Antibody recognition of a 23S rRNA methyltransferase

A lysine on one helix of the target lay among a tryptophan, a glutamate and a tyrosine of the starting antibody Fv. That target was the 23S rRNA (pseudouridine1915-N3)-methyltransferase from Clostridiaceae, or possibly one domain of it. All structures and changes in binding described here were computed from modelled interfaces, not measured.

Target sequence: MNQNFEVRIIAVGKLKESYLREAEDKLSTLLRKKVKLTLWEVPDEKTKEGASEKEIEKVKTLEGKKMLKHFLPSGKIVAMDLRGKKLKSGEFKRMIKKFSEEETAVQFVIGGSLGLSEEILSMAHQKISFGEMTYPHQLFRIMLLEELVKIEDRV

Starting design: VH: QVQLQQSGAELMNPGASVKISCKSTGYTTNKGWLEWVKQRPGHGLEWMGEIFLKNGLINHNEKFKGKAIFTADASSNTAYMELSSLTSEDSAVYYCARDWDPAILAADYWGQGTLVTVSA VL: DVLMTQTPLSLPVSLGDQASISCRSSQTLDEEEASTLLEWYLQKPGQSPKLLIYKVSYRYSGVPDRVSGSGSGTDFTLKISRVEAEDLGVYYCFQTDDDPYTFGGGTKLEIK

Co-folded model of the target and the binder:
């Protein structure tokens, strides 16, 4: 990986806790020493109390429309999805190194509390999961940044 | 080849309602947003609103809320716009347009237009 | 609403001339790279509009190199380096950055 390779992270919602924002800032600073890092935060859509399945799908569609604004014309798209492939850190590192050799960018998409729209998922070249446990969606950004920072950079 | 086929011209009385259609044919799907655009004679283009064909989600230009009603039939890849309480100001060509490639986020396919004429 | 003001309203040219069309927004559009949703369309007489430029400067498939877009903030420009007969018609800028989406008033490119 090098400064000519862009890592783009497009995430729904804000980090509400200060310690999460501090962690994101520190990890982002470390990662920017290795790659061009771009972080996009799109507003989450309000979900009505007792929302139907149809209403939930519409919220995801609107969130997805906002995310699409920030997509690069080219580069790999990796979706963070519970039903995605469960990768170990070594597998993740190999995938990212391969992308950096073949592409100018990789784009990570992280949905809100309701998940990613079907339209966004259909565009993904890879779908990955951080395992079987359900985490708050805000932690996915931090976990992703940590895994990216752990990738060794060779001079 | 992707095409948007609109319904034919309409000659309407004041106060009436008209429903125009926009059918996607070719290699199209029910994905993406469909835009409705108004063009009065001698005027430019005006965005009326959009509908997401898959689930019927609508984003209106507030100027046309109450004038235009958007619906869609995903199974036939057809969108509809109904104009109510017609006046001479509704006399225009109405276009449908689609954002076929979501990576572009622009209307890359346009229907041929539907002329609506409201008699004085 | 974002007002999109195009100048000139009419641009008479000879074939082979350069042409430059300005589009100014009443408020700053999203200035973040690759995020400004500003488009250019050409409507030839008796035809539907056709997409030329999206996201300020990206040429749509099949659009010739002589057509280019640029700009940021409130000021956007479409340029045609050597006008050909197929370039004649009415040009519209269009923003989808803020609701409601709004077109410019149009610029007619025509022969002197």
């Amino acid at each position: 990986m090098n400064q000519n390779f862009e890592v783009r992270i497009i995430a729904v919602g804000k980090l509400k806790e200060s310690y999460l924002r501090e962690a994101e800032d520190k990890l982002s600073t470390l990662l920017r020493k290795k790659v061009k890092l771009t972080l996009w935060e799109v507003p989450d859509e309000k979900t009505k109390e007792g929302a139907s399945e149809k209403e939930i799908e519409k919220v995801k569609t609107l969130e997805g429309k906002k995310m699409l604004k920030h997509f690069l014309p080219s580069g790999k798209i990796v979706a963070m999805d519970l039903r995605g492939k469960k990768l170990k850190s070594g597998e993740f590192k190999r995938m990212i190194k391969k992308f950096s050799e073949e592409e100018t960018a990789v784009q990570f998409v992280i949905g809100g509390s309701l998940g990613l729209s079907e339209e966004i998922l259909s565009m993904a070249h890879q779908k990955i999961s951080f395992g079987e446990m359900t985490y708050p969606h805000q932690l996915f950004r931090i976990m992703l940044l940590e895994e990216l920072v752990k990738i060794e950079d060779r001079v | 080849q992707v095409q948007l086929q609109q319904s034919g011209a309409e000659l309407m009385n004041p106060g009436a309602s008209v429903k125009i259609s926009c059918k996607s044919t070719g290699y199209t799907t029910n994905k993406g947003w469909l835009e409705w655009v108004k063009q009065r004679p001698g005027h430019g283009l005006e965005w009326m609103g959009e509908i997401f064909l898959k689930n019927g989600l609508i984003n209106h230009n507030e100027k046309f809320k109450g004038k235009a009603i958007f619906t869609a039939d995903a199974s036939s890849n057809t969108a509809y716009m109904e104009l109510s309480s017609l006046t001479s100001e509704d006399s225009a060509v109405y276009y449908c347009a689609r954002d076929w490639d979501p990576a572009i986020l622009a209307a890359d396919y346009w229907g041929q237009g539907t002329l609506v004429t409201v008699s004085a | 609403d974002v007002l999109m003001t195009q100048t000139p309203l009419s641009l008479p040219v000879s074939l082979g001339d350069q042409a430059s069309i300005s589009c100014r927004s009443s408020q700053t559009l999203d200035e973040e790279e690759a995020s400004t949703l500003l488009e250019w369309y050409l409507q030839k007489p008796g035809q539907s509009p056709k997409l030329l430029i999206y996201k300020v400067s990206y040429r749509y498939s099949g659009v010739p190199d002589r057509v280019s877009g640029s700009g940021s903030g409130t000021d956007f420009t479409l340029k045609i380096s050597r006008v050909e007969a197929e370039d004649l018609g009415v040009y519209y800028c269009f923003q989808t950055d803020d609701d409601p989406y709004t077109f410019g008033g149009g610029t007619k490119l025509e022969i002197k």

Antibody residues are marked HC (heavy chain) or LC (light chain) and numbered sequentially along each chain. Unmarked residues belong to the target.

Round 1. HC Phe52→Tyr and LC Leu37→Gln raised predicted affinity and were carried forward. In CDR-H2, the tyrosine kept the ring against Thr61 and added a hydrogen bond to Glu119. In CDR-L1, the glutamine stayed against Lys69 and hydrogen-bonded to its backbone. Either edit may have helped by adding a polar bond to an existing contact.

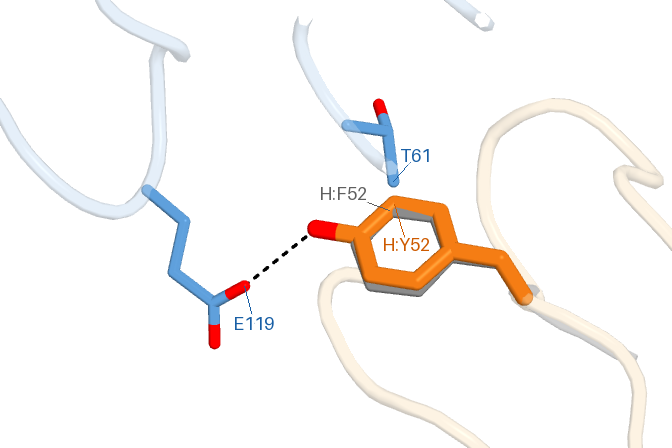
HC Phe52→Tyr beside Thr61 and Glu119, with the old side chain gray, the new one orange and target residues blue. Each close-up shows one of several predicted models, with close polar atoms joined by dashes; the text follows the consensus of the predictions, so the two can differ.

Round 2. With HC Lys31→Leu, HC Asn55→Tyr, HC Ala103→Leu and LC Ala34→Arg, the design ranked higher and became the best design so far. HC Leu31 still touched Glu118, while HC Tyr55 lay along Glu57 and Lys58, trading a hydrogen bond to Thr61 for one to Glu118. In CDR-H3, HC Leu103 reached the nonpolar Phe71 and Met123. LC Arg34 met Leu72 and formed a salt bridge with Glu6, despite the positive Arg8 and Lys36 nearby. Longer reach plausibly helped, though no edit could be credited alone.

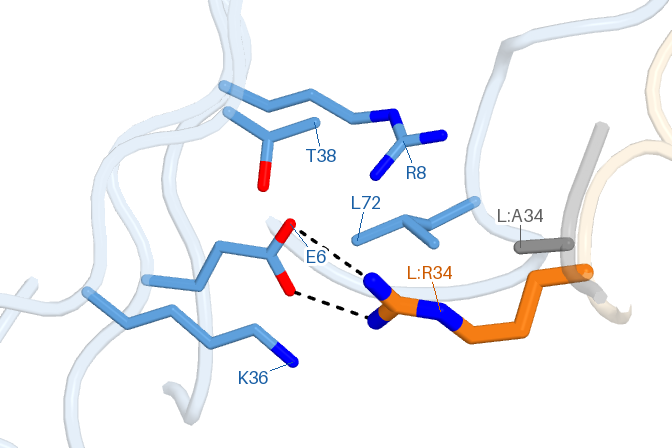
LC Ala34→Arg with Glu6, Arg8, Lys36 and Leu72.

Round 3. HC Tyr55→Lys with LC Tyr58→Asp ranked far lower. The tyrosines had rested on the Glu57–Lys58 helix and on Pro73, respectively, and charged side chains may have been poor substitutes for those flat rings. The model could not place the variant reliably, so its contacts were unknown.

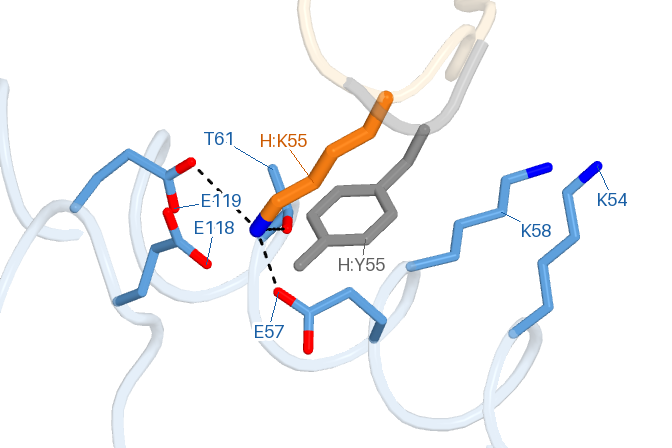
HC Tyr55→Lys near Glu57, Lys58 and Glu118.

Round 4. Predicted affinity was far lower after HC Glu50→Ser, HC Leu57→Asn, LC Arg34→Tyr and LC Tyr101→Phe. No trustworthy binding position emerged. The edits removed the carboxylate and hydroxyl that had held Lys65, the arginine paired with Glu6, and a leucine lying against Lys58, Thr61 and Leu62. Any of these losses could have mattered.

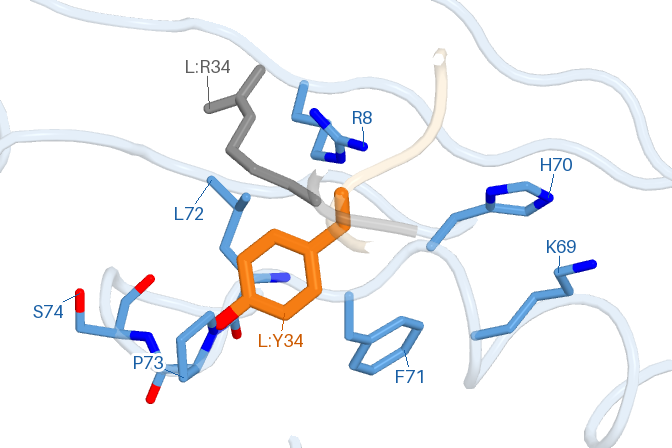
LC Arg34→Tyr, laid onto the earlier design's pose, near Arg8, Leu72 and Pro73.

Round 5. HC Leu57→Ile and LC Ser35→Thr ranked higher, giving a new best design so far. The isoleucine touched the same Lys58, Thr61 and Leu62. The threonine rested against His70 in place of a hydrogen bond, and LC Asp97 lost its salt bridge with Lys69. The contacts did not explain the gain, although β-branched side chains may have fitted more snugly.

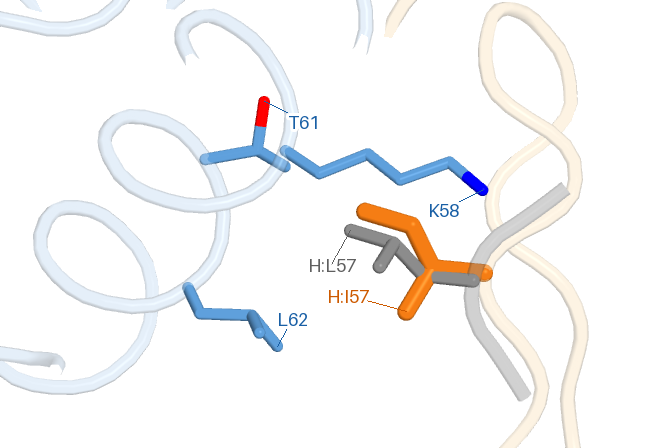
HC Leu57→Ile against Lys58, Thr61 and Leu62.

Round 6. LC Glu32→Asp and LC Asp97→Glu left predicted affinity essentially unchanged and were not kept. The shorter LC Asp32 preserved the salt bridge with Arg8 and the hydrogen bond to Trp40, while avoiding the like charge of Glu6. In CDR-L3, LC Glu97 gained a backbone hydrogen bond with Lys69. Either acid seemed acceptable at both positions.

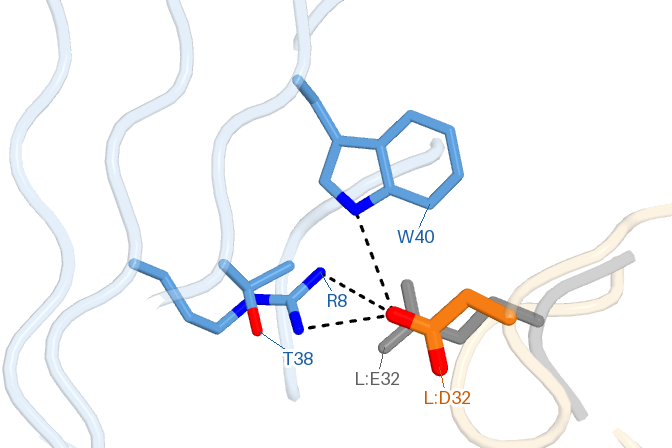
LC Glu32→Asp beside Arg8, Thr38 and Trp40.

Round 7. The pair HC Leu31→Glu and HC Pro102→Met lowered predicted affinity. Methionine retained the proline's contacts with Leu68, Glu119 and Met123, but the new glutamate only grazed Glu118 and Glu119. HC Lys54 and HC Tyr55 also lost their bonds to Glu118. An added acid may have unsettled this already negative patch.

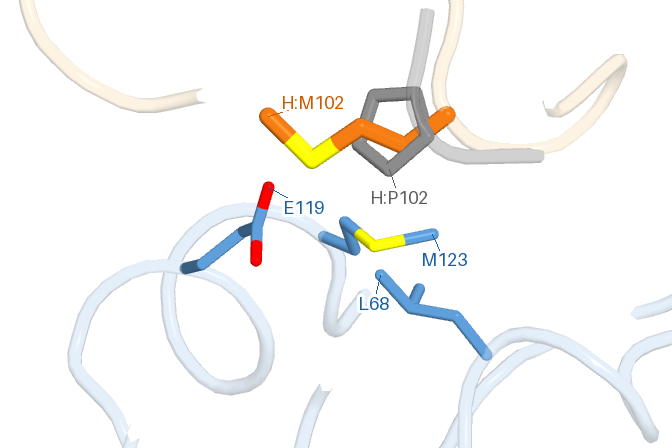
HC Pro102→Met with Leu68, Glu119 and Met123.

Round 8. A variant carrying LC Arg34→Asp and LC Val56→Ala ranked lower. The short aspartate lost the salt bridge with Glu6 and merely brushed Leu72 and Pro73. LC position 56 had no stable target contact in either form, making the arginine's removal the likelier cause.

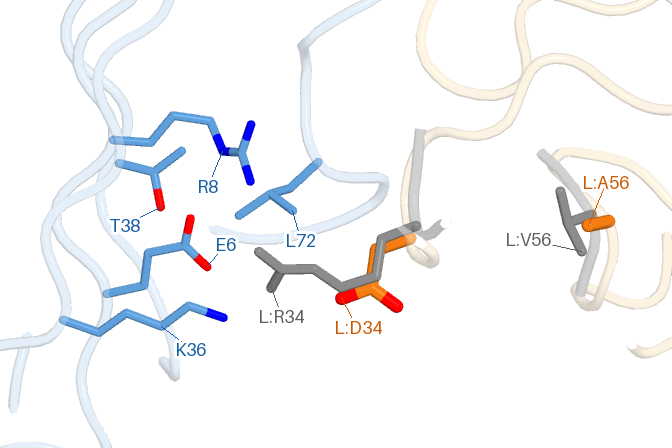
LC Arg34→Asp and LC Val56→Ala, with Glu6, Arg8, Lys36 and Leu72.

Round 9. HC Tyr52→Thr and HC Pro102→Gln gave far lower predicted affinity. Threonine scarcely reached Thr61, where the ring had rested, and glutamine kept Met123 but let go of Leu68 and Glu119. HC Ile57 also slipped from Leu62. Both heavy-chain loops appeared to sit more loosely on the helices.

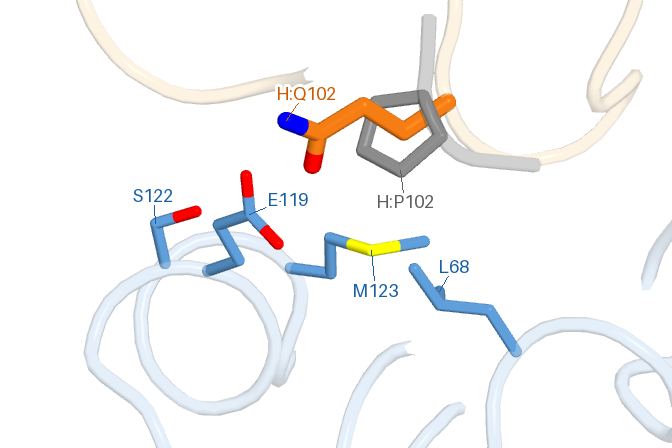
HC Pro102→Gln near Leu68, Glu119 and Met123.

Round 10. After HC Gly32→Leu and LC Glu32→Leu, the design ranked lower. The HC leucine found no lasting partner. The LC leucine still touched Trp40 but could neither hydrogen-bond to it nor pair with Arg8. Neighboring LC Glu33 gained bonds to Arg8 and Lys36, apparently without making up the difference.

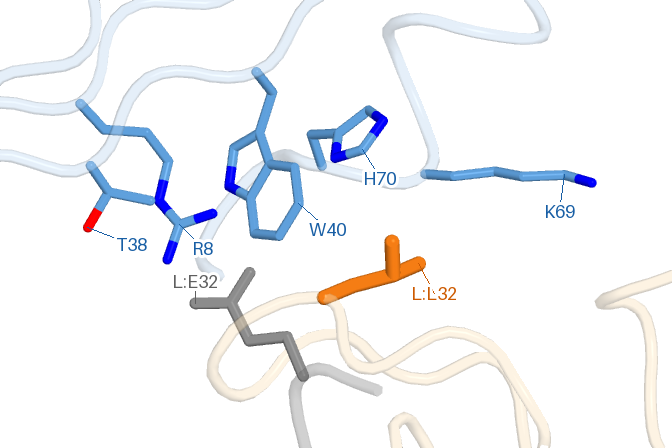
LC Glu32→Leu near Arg8, Trp40 and His70.

Round 11. HC Lys54→Arg with LC Tyr54→Phe ranked about level with the best design so far, which was retained. Arginine maintained the salt bridge with Glu118, although HC Tyr55 lost its hydrogen bond there. The framework phenylalanine met Pro73 as the tyrosine had. Preserving the charge and the ring seemed sufficient.

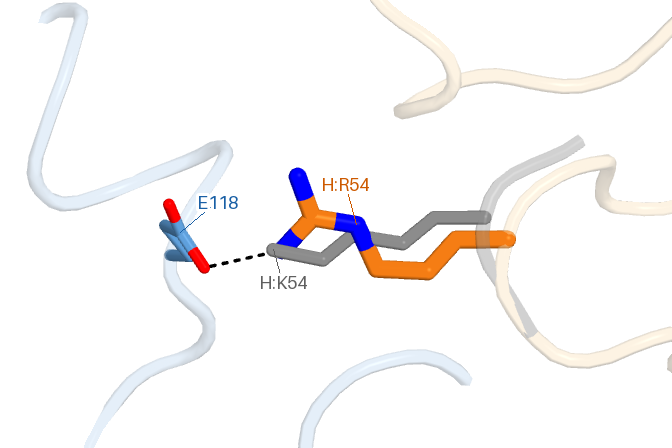
HC Lys54→Arg beside Glu118.

Round 12. Together, HC Asn30→Thr, LC Arg34→Asp, LC Thr36→Val and LC Thr96→Ser lowered predicted affinity. This time the aspartate paired with Arg8, but it sat near the negative Glu6 and left Leu72. The serine lost a backbone hydrogen bond with Lys69, and the other two positions had no consistent target contact. A different salt bridge did not appear to compensate.

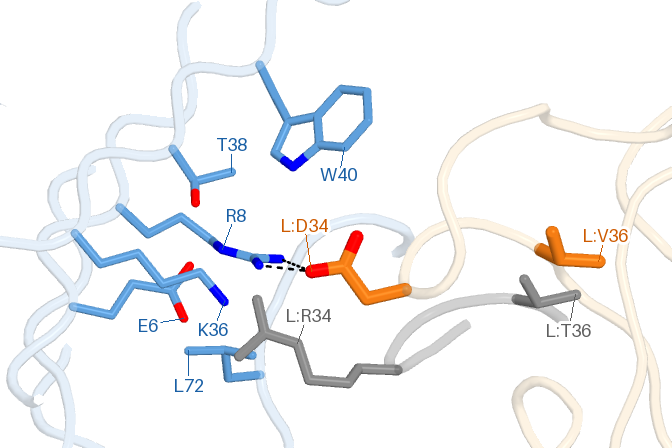
LC Arg34→Asp and LC Thr36→Val, with Glu6, Arg8, Trp40 and Leu72.

Round 13. The combination of HC Tyr55→His, HC Ile57→Leu, HC Asp108→Glu and LC Arg34→Asp ranked lower. Histidine hydrogen-bonded to Thr61 but gave up Glu57 and Glu118, while leucine retained only Leu62. The aspartate again lacked the bridge to Glu6, and HC position 108 stayed out of steady contact. Reduced coverage in both chains probably contributed.

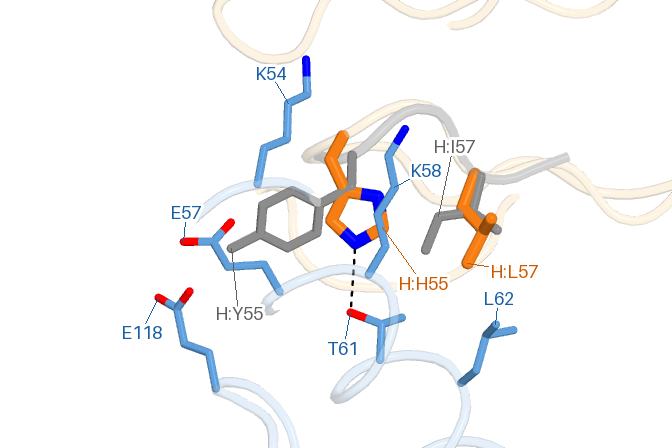
HC Tyr55→His and HC Ile57→Leu near Glu57, Lys58, Thr61, Leu62 and Glu118.

Round 14. For HC Glu50→Phe and HC Leu105→Tyr, predicted affinity was far lower. Phenylalanine touched Lys65 but could not balance its charge, and LC Tyr101 lost its hydrogen bond to that lysine. HC Tyr105 kept Leu68 and Lys69 and hydrogen-bonded to Lys65. A neutral hydroxyl was probably a poor replacement for the salt bridge, though its ring's bulk may also have mattered.

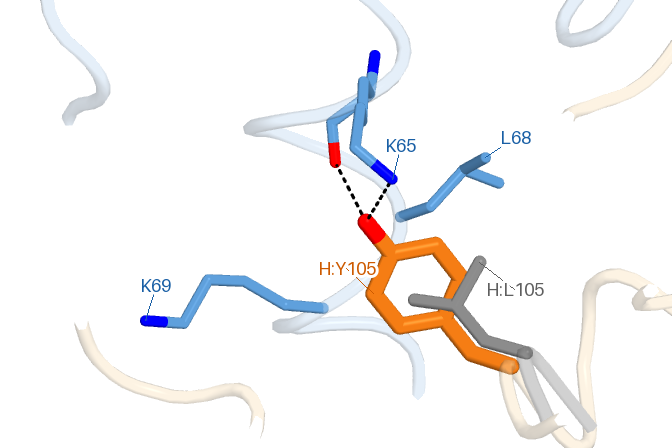
HC Leu105→Tyr with Lys65, Leu68 and Lys69.

Round 15. HC Pro102→Lys and LC Glu32→Trp ranked lower. Lysine formed a salt bridge with Glu119 but left Leu68, and adjacent HC Leu103 lost Met123. Tryptophan lay against Trp40 and His70 without the glutamate's bonds to Arg8 and Trp40. The lost contacts seemed to outweigh the new ones.

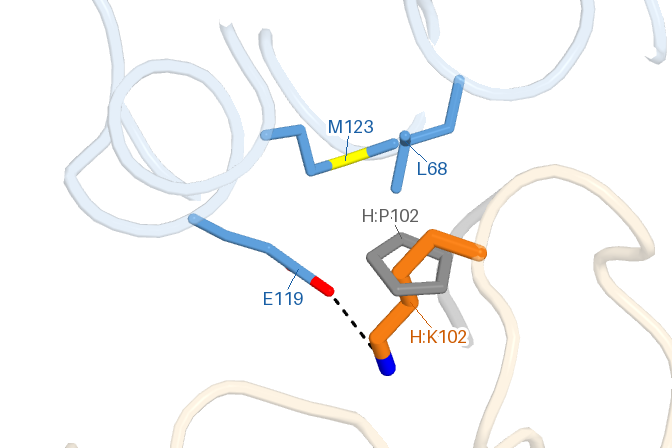
HC Pro102→Lys near Leu68, Glu119 and Met123.

Round 16. With HC Tyr55→Gln and LC Arg34→Tyr, predicted affinity fell far below that of the best design so far. Glutamine touched Glu57 and hydrogen-bonded to Thr61, but lost Lys58 and Glu118. The LC tyrosine kept Leu72 without pairing with Glu6. Losing bonds to both target glutamates may have been the main cost.

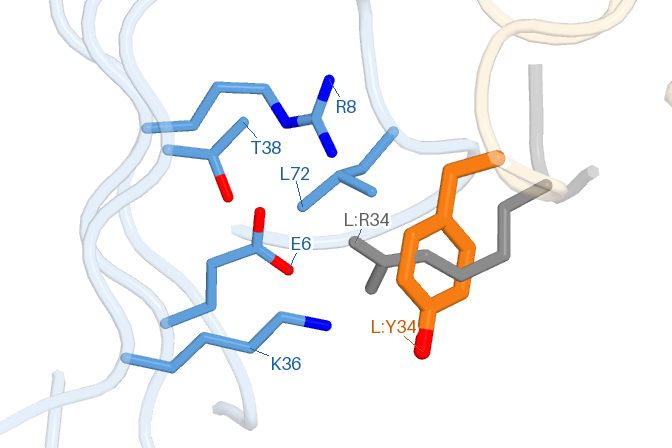
LC Arg34→Tyr beside Glu6, Arg8, Lys36 and Leu72.

The best design overall came from round 5 and combined the edits of rounds 1, 2 and 5. It ranked far higher than the start, with a confidently predicted interface.

Final design: VH: QVQLQQSGAELMNPGASVKISCKSTGYTTNLGWLEWVKQRPGHGLEWMGEIYLKYGIINHNEKFKGKAIFTADASSNTAYMELSSLTSEDSAVYYCARDWDPLILAADYWGQGTLVTVSA VL: DVLMTQTPLSLPVSLGDQASISCRSSQTLDEEERTTQLEWYLQKPGQSPKLLIYKVSYRYSGVPDRVSGSGSGTDFTLKISRVEAEDLGVYYCFQTDDDPYTFGGGTKLEIK

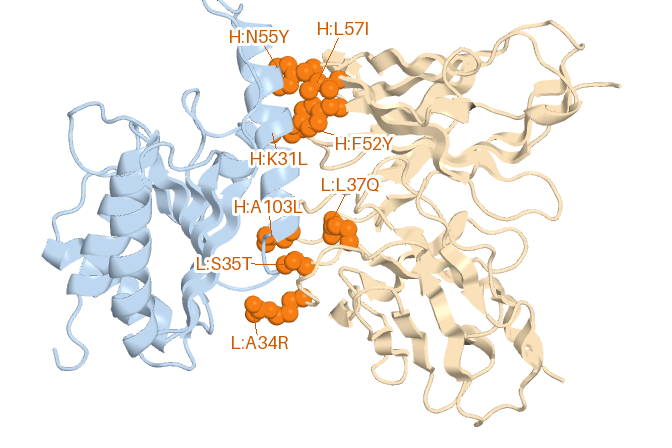
The final complex, with the target pale blue, the antibody pale orange and side chains that differ from the start as orange spheres.

Since edits always came in groups, preferences at single positions remained inferences. At Lys65, the predictions favored an acid at HC 50, supported by HC Trp33 and the hydroxyl of LC Tyr101. Along Glu57 to Leu62, they favored tyrosines at HC 52 and 55 and isoleucine at HC 57. Glu118 suited a base at HC 54 and a hydrogen bond from HC Tyr55. The nonpolar patch of Leu68, Phe71, Ile77 and Met123 suited HC Pro102, HC Leu103 and HC Leu105.

On the target's strands, the predictions favored arginine at LC 34 for Glu6 and either acid at LC 32 for Arg8 and Trp40. LC Thr35 met His70, and rings at LC 54 and 58 covered Pro73. They disfavored designs that removed these charge pairs, put an acid at HC 31, replaced the CDR-H2 tyrosines, or exchanged HC Pro102 for a long side chain, even when a new bond formed in return.